Target, a putative quinol monooxygenase from Flavobacteriaceae: MKVYISAIITSKPEFQDEVREALMDLVKATQQEEACILYDLHQDIDDGNRFLFYEIWEDQEGLDKHNQMPHIKTFQAFSQGKLQVPVMVYKAMKI

Starting nanobody, numbered sequentially along the chain: DVQLVESGGGLVQAGGSLRLSCAASGFTLSDTLMYWGRQAPGKGREWVSGIFPSGNRTAYASSVKGRFTISRDNAKNTLYLQMNNLKPEDTALYYCVKQDRNTDEDSGKKGIYEYWGQGTQVTVSS

The two are predicted to dock like this:
């Protein structure tokens, strides 16, 4: 069963550029994962600190494997102290 | 052929320092995410530190942050881990890891494959 994810990363203003670059690297690595169907990153036009992911995964096992990948761990550690709020993740169904 | 050869491990007293090296061949180090992992006796593998392909963006596990520094020398195609203020709990086999794309042309299947070095032992005595 496909898994649909929307996620919001909100950087602190002083770290916006660093976070954007790290997220772009994360996209490149994640798109190589076998279970990754879609991994799109957008920056909010009205608030440049806000980054929006839309993701589609082959199944829950693939998403679970993704969350344990080194590129995810590297981003999580890199982002400490650089986000306004914790990453918000929404698992959804298509309607 | 992708090869990763770790070196620089050894026996060191608590509070001491070691610099690990990972000599890479068969690929361009700066085009891929690299990380150091470690495995203490009787424990699972632990991610220690990573470096993104672009820029100088590095990250550390909370247990080593402020004591360890990951870096790379692209001209020598070598990854480094500078370990300072070593503690007995840092005792482990340390290895560098390269991620690679695993594409099967016949099926069009994609995936990630990891190349691991043989590891270099770090032993910290109290």

The site spans two helical stretches of the target, Glu18 to Gln32 and Pro70 to Phe78, and the loop holding Glu33 to Cys36. The nanobody's CDR2 bridges the helices, CDR1 meets target Pro70 and His71, framework Trp47 lies against target Lys73, Thr74 and Ala77, and CDR3 reaches the loop. All structures and effects here come from computation, with nothing measured at the bench.

The N56G mutant scores level with the starting design, which remains the incumbent. Neither asparagine nor glycine at this CDR2 position holds a steady contact. Nearby Ser54 gains a backbone hydrogen bond to target Asp25, without evident benefit.

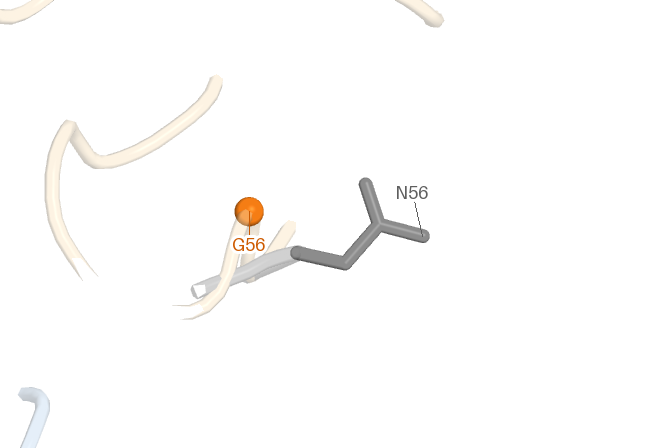
N56G, with no target residue near enough to draw; close-ups show the old side chain gray, the new one orange and target residues blue. The close-ups each come from a single predicted structure, whose polar contacts are dashed; the text counts only contacts that most of the models share.

I112V, in CDR3, makes no appreciable difference to the prediction and is not kept. Valine is a carbon smaller than isoleucine but packs against the same target residues, Gln32 and Glu33.

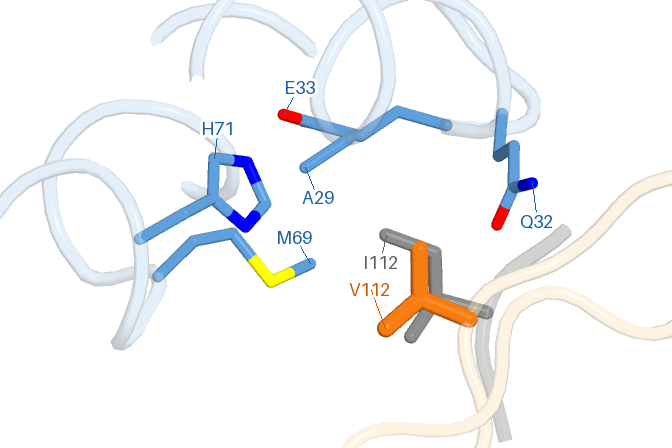
I112V with target Gln32, Glu33 and Met69.

The CDR2 pair G50L and F52V gives a predicted loss, with no reliable pose. In the incumbent, Gly50 grazes target Thr74, while Phe52 rests on target Asp25, Thr74 and Phe75. Leucine may crowd the first position, or valine may fall short at the second.

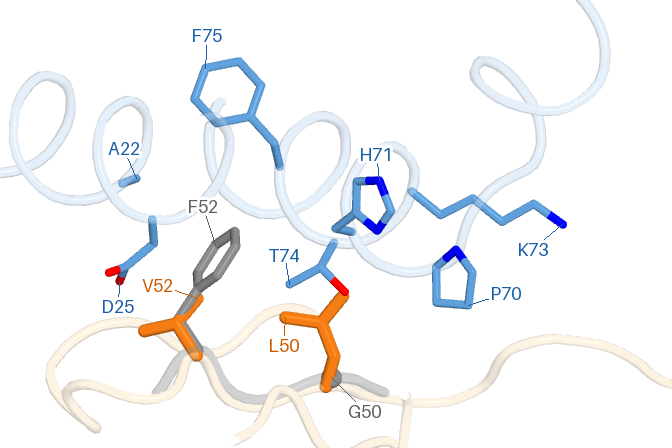
G50L and F52V laid onto the earlier pose, with target Asp25, Thr74 and Phe75.

Together, F52Y, S54A and K110Q score below the incumbent and leave the docking uncertain. Tyrosine adds a hydroxyl to the ring lying between the helices, and alanine removes the one that hydrogen-bonds to target Asp25. Glutamine replaces the CDR3 lysine that bonds to the backbone of target Gln31 and Cys36. Any of these could be responsible.

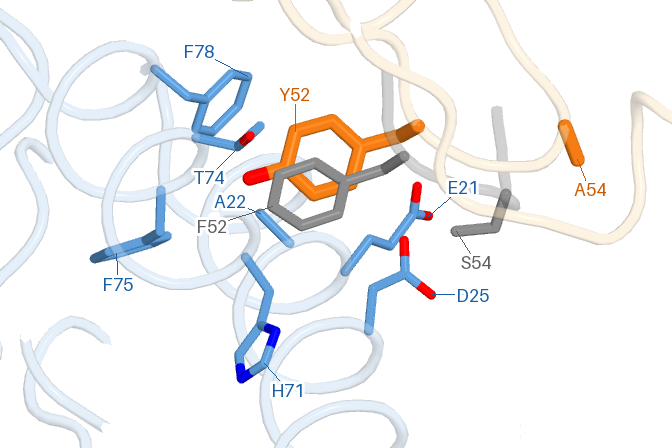
F52Y and S54A with target Asp25, Thr74 and Phe75.

G50N with R57K comes out behind in the prediction, without a dependable pose. Arg57 packs on target Glu21, Ala22 and Phe78 and forms a salt bridge with Asp25. Lysine keeps the charge but lacks the broad guanidinium group, and asparagine may crowd target Thr74.

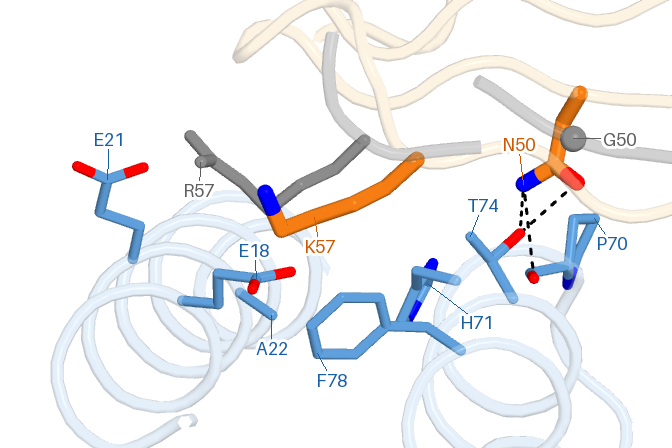
G50N and R57K with target Glu21, Ala22, Thr74 and Phe78.

F52L with R101L is expected to enhance affinity, and this mutant becomes the incumbent. Leu52 packs on target Ala22 and Thr74, giving up the ring's contacts with Asp25 and Phe75. In CDR3, Arg101 touched only target Gln32, whereas Leu101 also covers Lys28 and Ala29. Leucine plausibly suits the helix's aliphatic surface and avoids a positive charge near that lysine, though the two effects are not separated. Elsewhere, Arg57 lets go of target Ala22, and Lys110 of target Glu34.

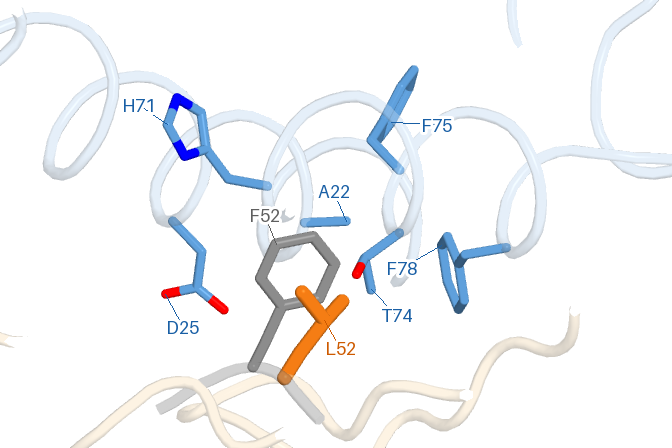
F52L with target Ala22, Asp25, Thr74 and Phe75.

A large predicted loss follows R57L, K110L and I112L, and no convincing complex forms. Arg57 lay against target Glu21 and Phe78, Lys110 bonded to the backbone of target Cys36, and Ile112 packed on target Gln32 and Glu33. Removing positive charges and hydrogen-bond donors beside acidic residues is a likely cost, although the altered branching at 112 may also matter.

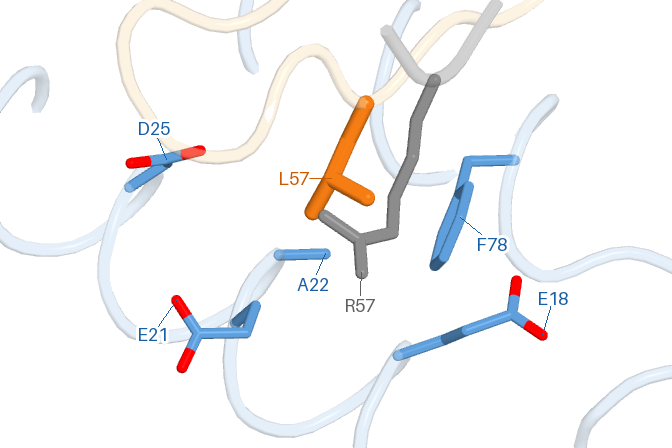
R57L with target Glu21, Asp25 and Phe78.

The CDR3 mutant carrying L101N, N102D and K110L scores far below the incumbent and has no settled pose. Asparagine puts a polar group where Leu101 covered target Lys28, Ala29 and Gln32. Asn102 only brushed target Gln32, but aspartate adds negative charge near an acidic loop, and leucine at 110 cannot make the lysine's hydrogen bond.

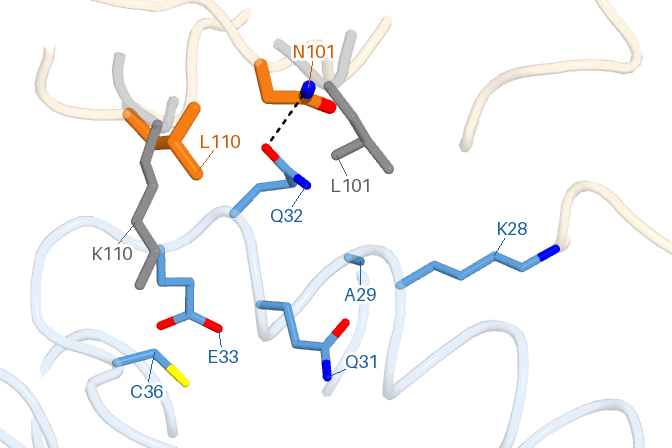
L101N and K110L with target Lys28, Ala29, Gln32 and Cys36.

T58R, K110T and E114M together are expected to reduce affinity sharply, and the placement becomes unreliable. Thr58 and Glu114 made only glancing contact with target Phe78 and Pro70, respectively. Threonine at 110 is probably too short to reach the target's Cys36 backbone. Every mutant replacing Lys110 has fallen behind, which suggests the lysine matters, but each carried other substitutions.

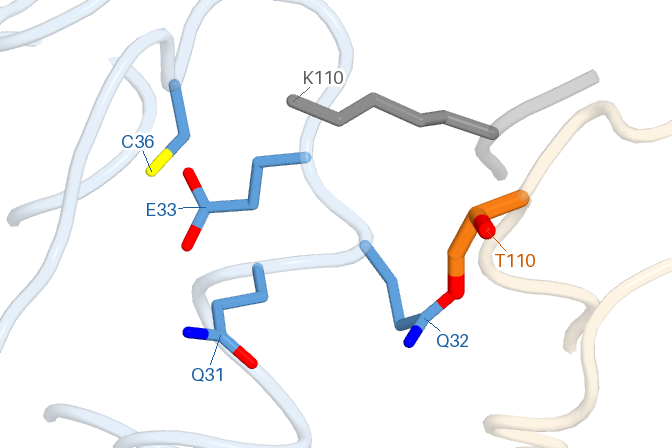
K110T with target Gln31, Gln32, Glu33 and Cys36.

E114D, in CDR3, brings a large predicted gain and is carried forward. Aspartate keeps the charge on a shorter side chain and, like glutamate, scarcely reaches target Pro70, so local contacts do not explain the result. Framework Trp47 gains a hydrogen bond to target Thr74, perhaps because the nanobody seats a little differently.

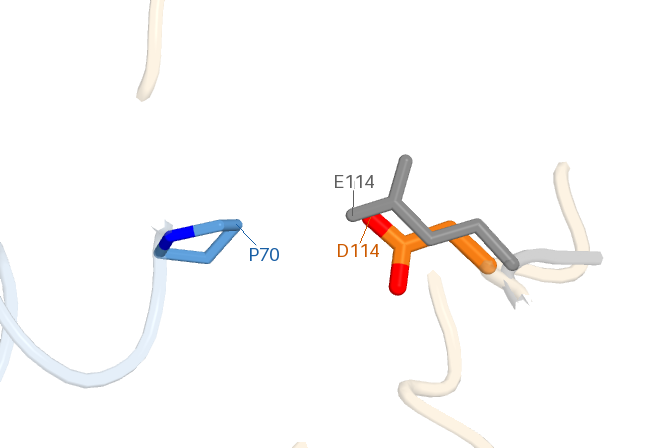
E114D with target Pro70.

With N102T, the design comes out behind in the prediction. Both side chains merely skim target Gln32, but a contact that the incumbent's Ile112 makes with target Met69 disappears. The beta-branched threonine may alter the shape of CDR3.

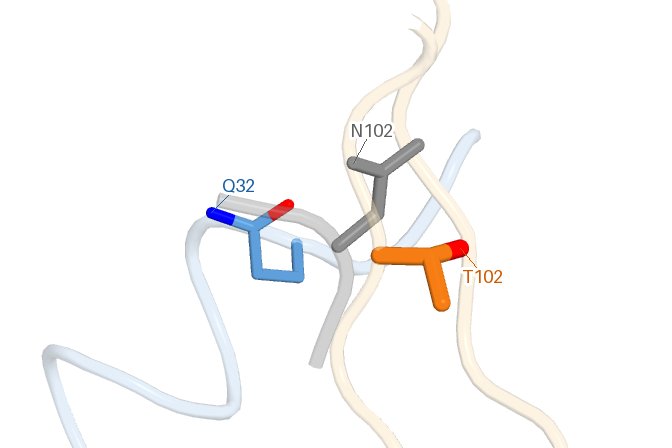
N102T with target Gln32.

The CDR1 substitution L33G produces a large predicted loss, leaving no trustworthy pose. Leu33 packs on target Pro70, His71 and Thr74. Glycine removes that hydrophobic cover and loosens the backbone, and because it is the only change, the loss can be assigned to this position.

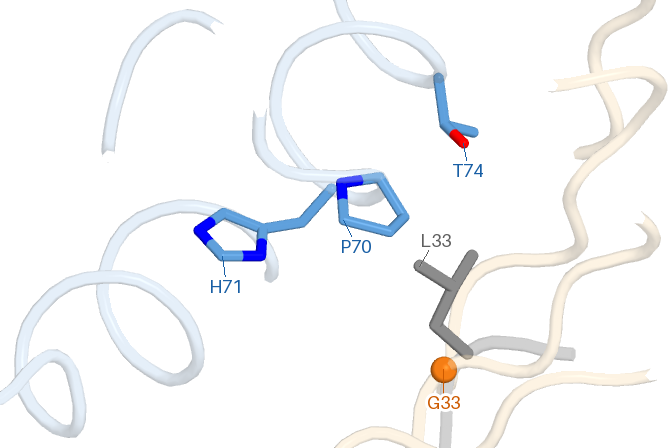
L33G with target Pro70, His71 and Thr74.

Y35L plus G50D falls far behind in the prediction and cannot be placed with confidence. Tyr35, in CDR1, lies on target Pro70, a ring-to-ring contact that leucine cannot reproduce. Aspartate at 50 would probably bury a charge beside target Thr74. Leucine, asparagine and aspartate have all accompanied losses here, consistent with a shortage of room, though none was tried alone.

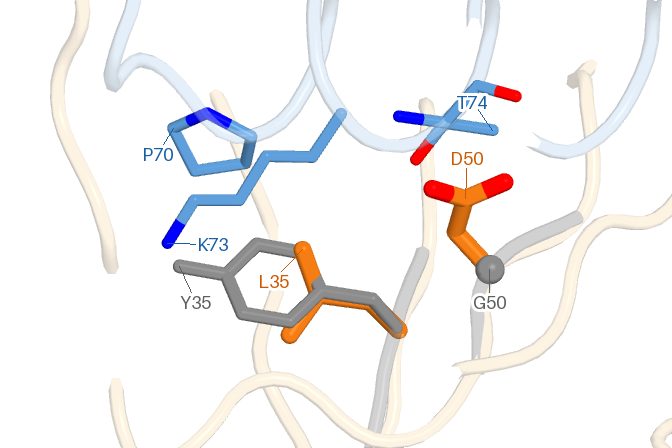
Y35L and G50D laid onto the earlier pose, with target Pro70, Lys73 and Thr74.

L29I and T32P leave the predicted affinity essentially unchanged, so the incumbent stays. Neither CDR1 position engages the target steadily, before or after. Thr103 gains a hydrogen bond to target Gln32, and Lys110 one to the backbone of target Gln31, to no clear advantage.

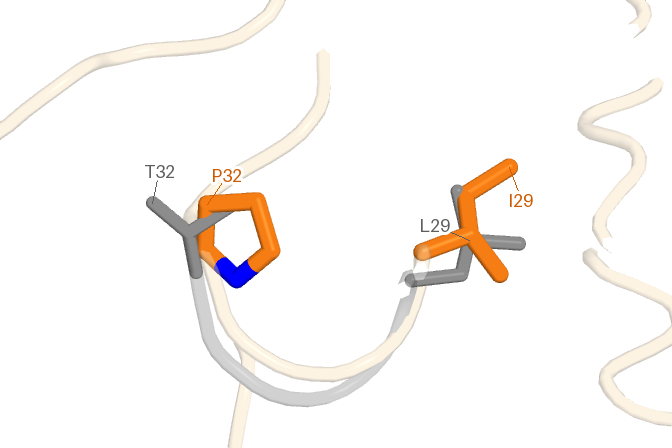
L29I and T32P, with no target residue near enough to draw.

L52F with I112V scores below the incumbent. The restored phenylalanine adds target Asp25, Phe75 and Phe78 to leucine's contacts, while Val112 loses target Met69. Arg57 regains its salt bridge to target Asp25, and Thr103 and Lys110 gain hydrogen bonds, but Ser54 loses its backbone bond to that aspartate. Since I112V was neutral in the starting design, the ring is the likelier cause: it touches more, yet may fit less well between the helices.

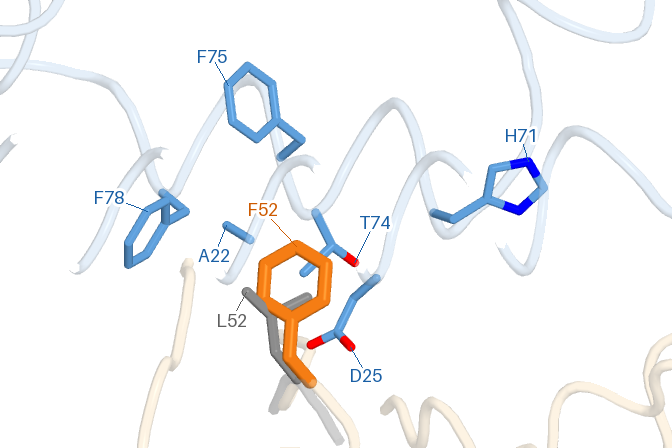
L52F with target Ala22, Asp25, Thr74, Phe75 and Phe78.

For D100E the prediction is a tie, and the substitution is set aside. This CDR3 side chain lengthens and keeps its charge, with no lasting target contact in either form.

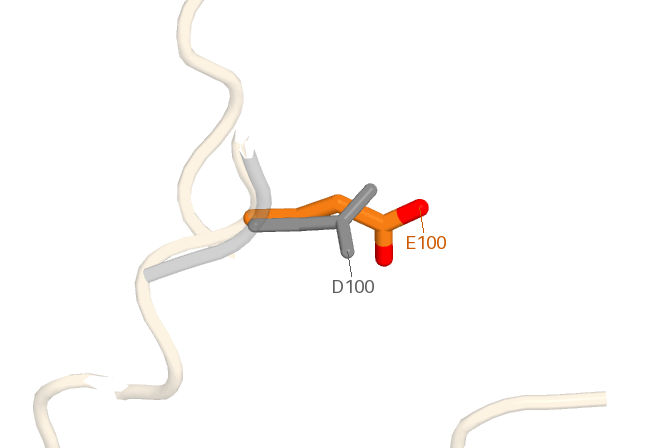
D100E, with no target residue near enough to draw.

Combining N102T, E105P and D106Y in CDR3 results in a predicted loss. Thr102 again only skims target Gln32, and positions 105 and 106 hold no steady contact. Thr103 gains a hydrogen bond to target Gln32, while Ile112 loses target Met69. N102T alone also fell behind and may account for the outcome.

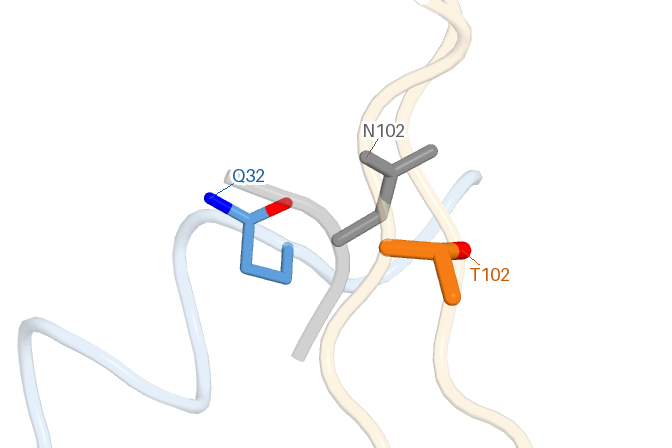
N102T with target Gln32.

N56G, D100E and I112V jointly come out ahead in the prediction and are all kept. Gly56 and Glu100 make no steady contact, and Val112 retains target Gln32 and Glu33 while releasing Met69, so that contact appears dispensable. Lys110 gains a hydrogen bond to the backbone of target Gln31 and packs on Glu33. Each substitution was neutral alone, N56G and I112V in the starting design, so the gain may depend on their combination or on the changed background.

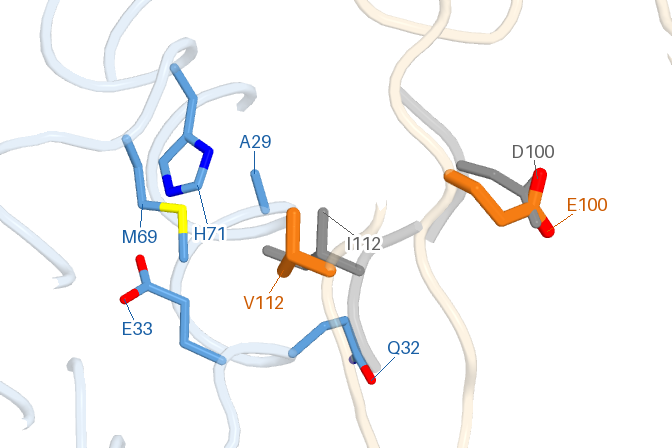
D100E and I112V with target Gln32, Glu33 and Met69.

This mutant is the best overall, carrying F52L, N56G, D100E, R101L, I112V and E114D. It has a confidently modelled interface and scores far above the start.

Final nanobody: DVQLVESGGGLVQAGGSLRLSCAASGFTLSDTLMYWGRQAPGKGREWVSGILPSGGRTAYASSVKGRFTISRDNAKNTLYLQMNNLKPEDTALYYCVKQELNTDEDSGKKGVYDYWGQGTQVTVSS

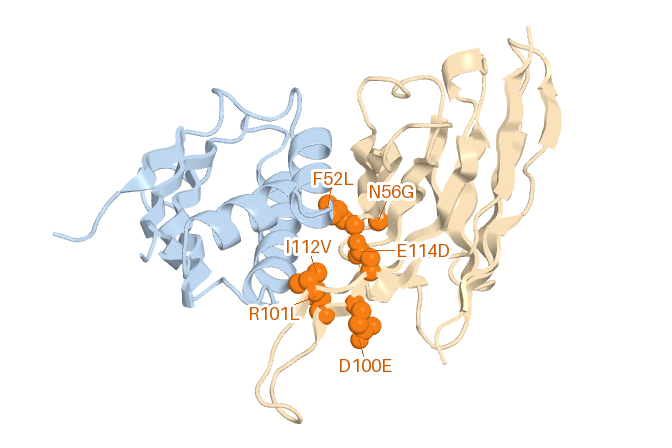
The final complex, with the target pale blue, the nanobody pale orange and side chains that differ from the start as orange spheres.

Against this target, the predictions favor nonpolar cover on the helices. Binder Leu33, on target Pro70, His71 and Thr74, has the most direct support. Beside it, Tyr35 lies on target Pro70, Trp47 and Ala59 flank target Thr74 and Ala77, and Gly50 probably needs to stay small. Leucine appears to suit both 52, against target Ala22 and Thr74, and 101, against target Ala29 and Gln32.

The favored polar contacts are Ser54 to target Asp25, Arg57 in a salt bridge with target Glu21, and Gln99 to target His71. At the loop, the long, positive Lys110 bonds to the backbone of target Gln31 and Cys36, while Gly111 pairs backbones with Gln32 and a branched aliphatic residue at 112 packs alongside. Aspartate is preferred to glutamate at 114 and asparagine to threonine at 102, although both positions lie at the fringe.

The models argue against stripping the side chain from 33 and, less directly, against bulk at 50, an aromatic ring at 52, or replacing Arg57 and Lys110. Extra contacts alone do not guarantee a predicted gain.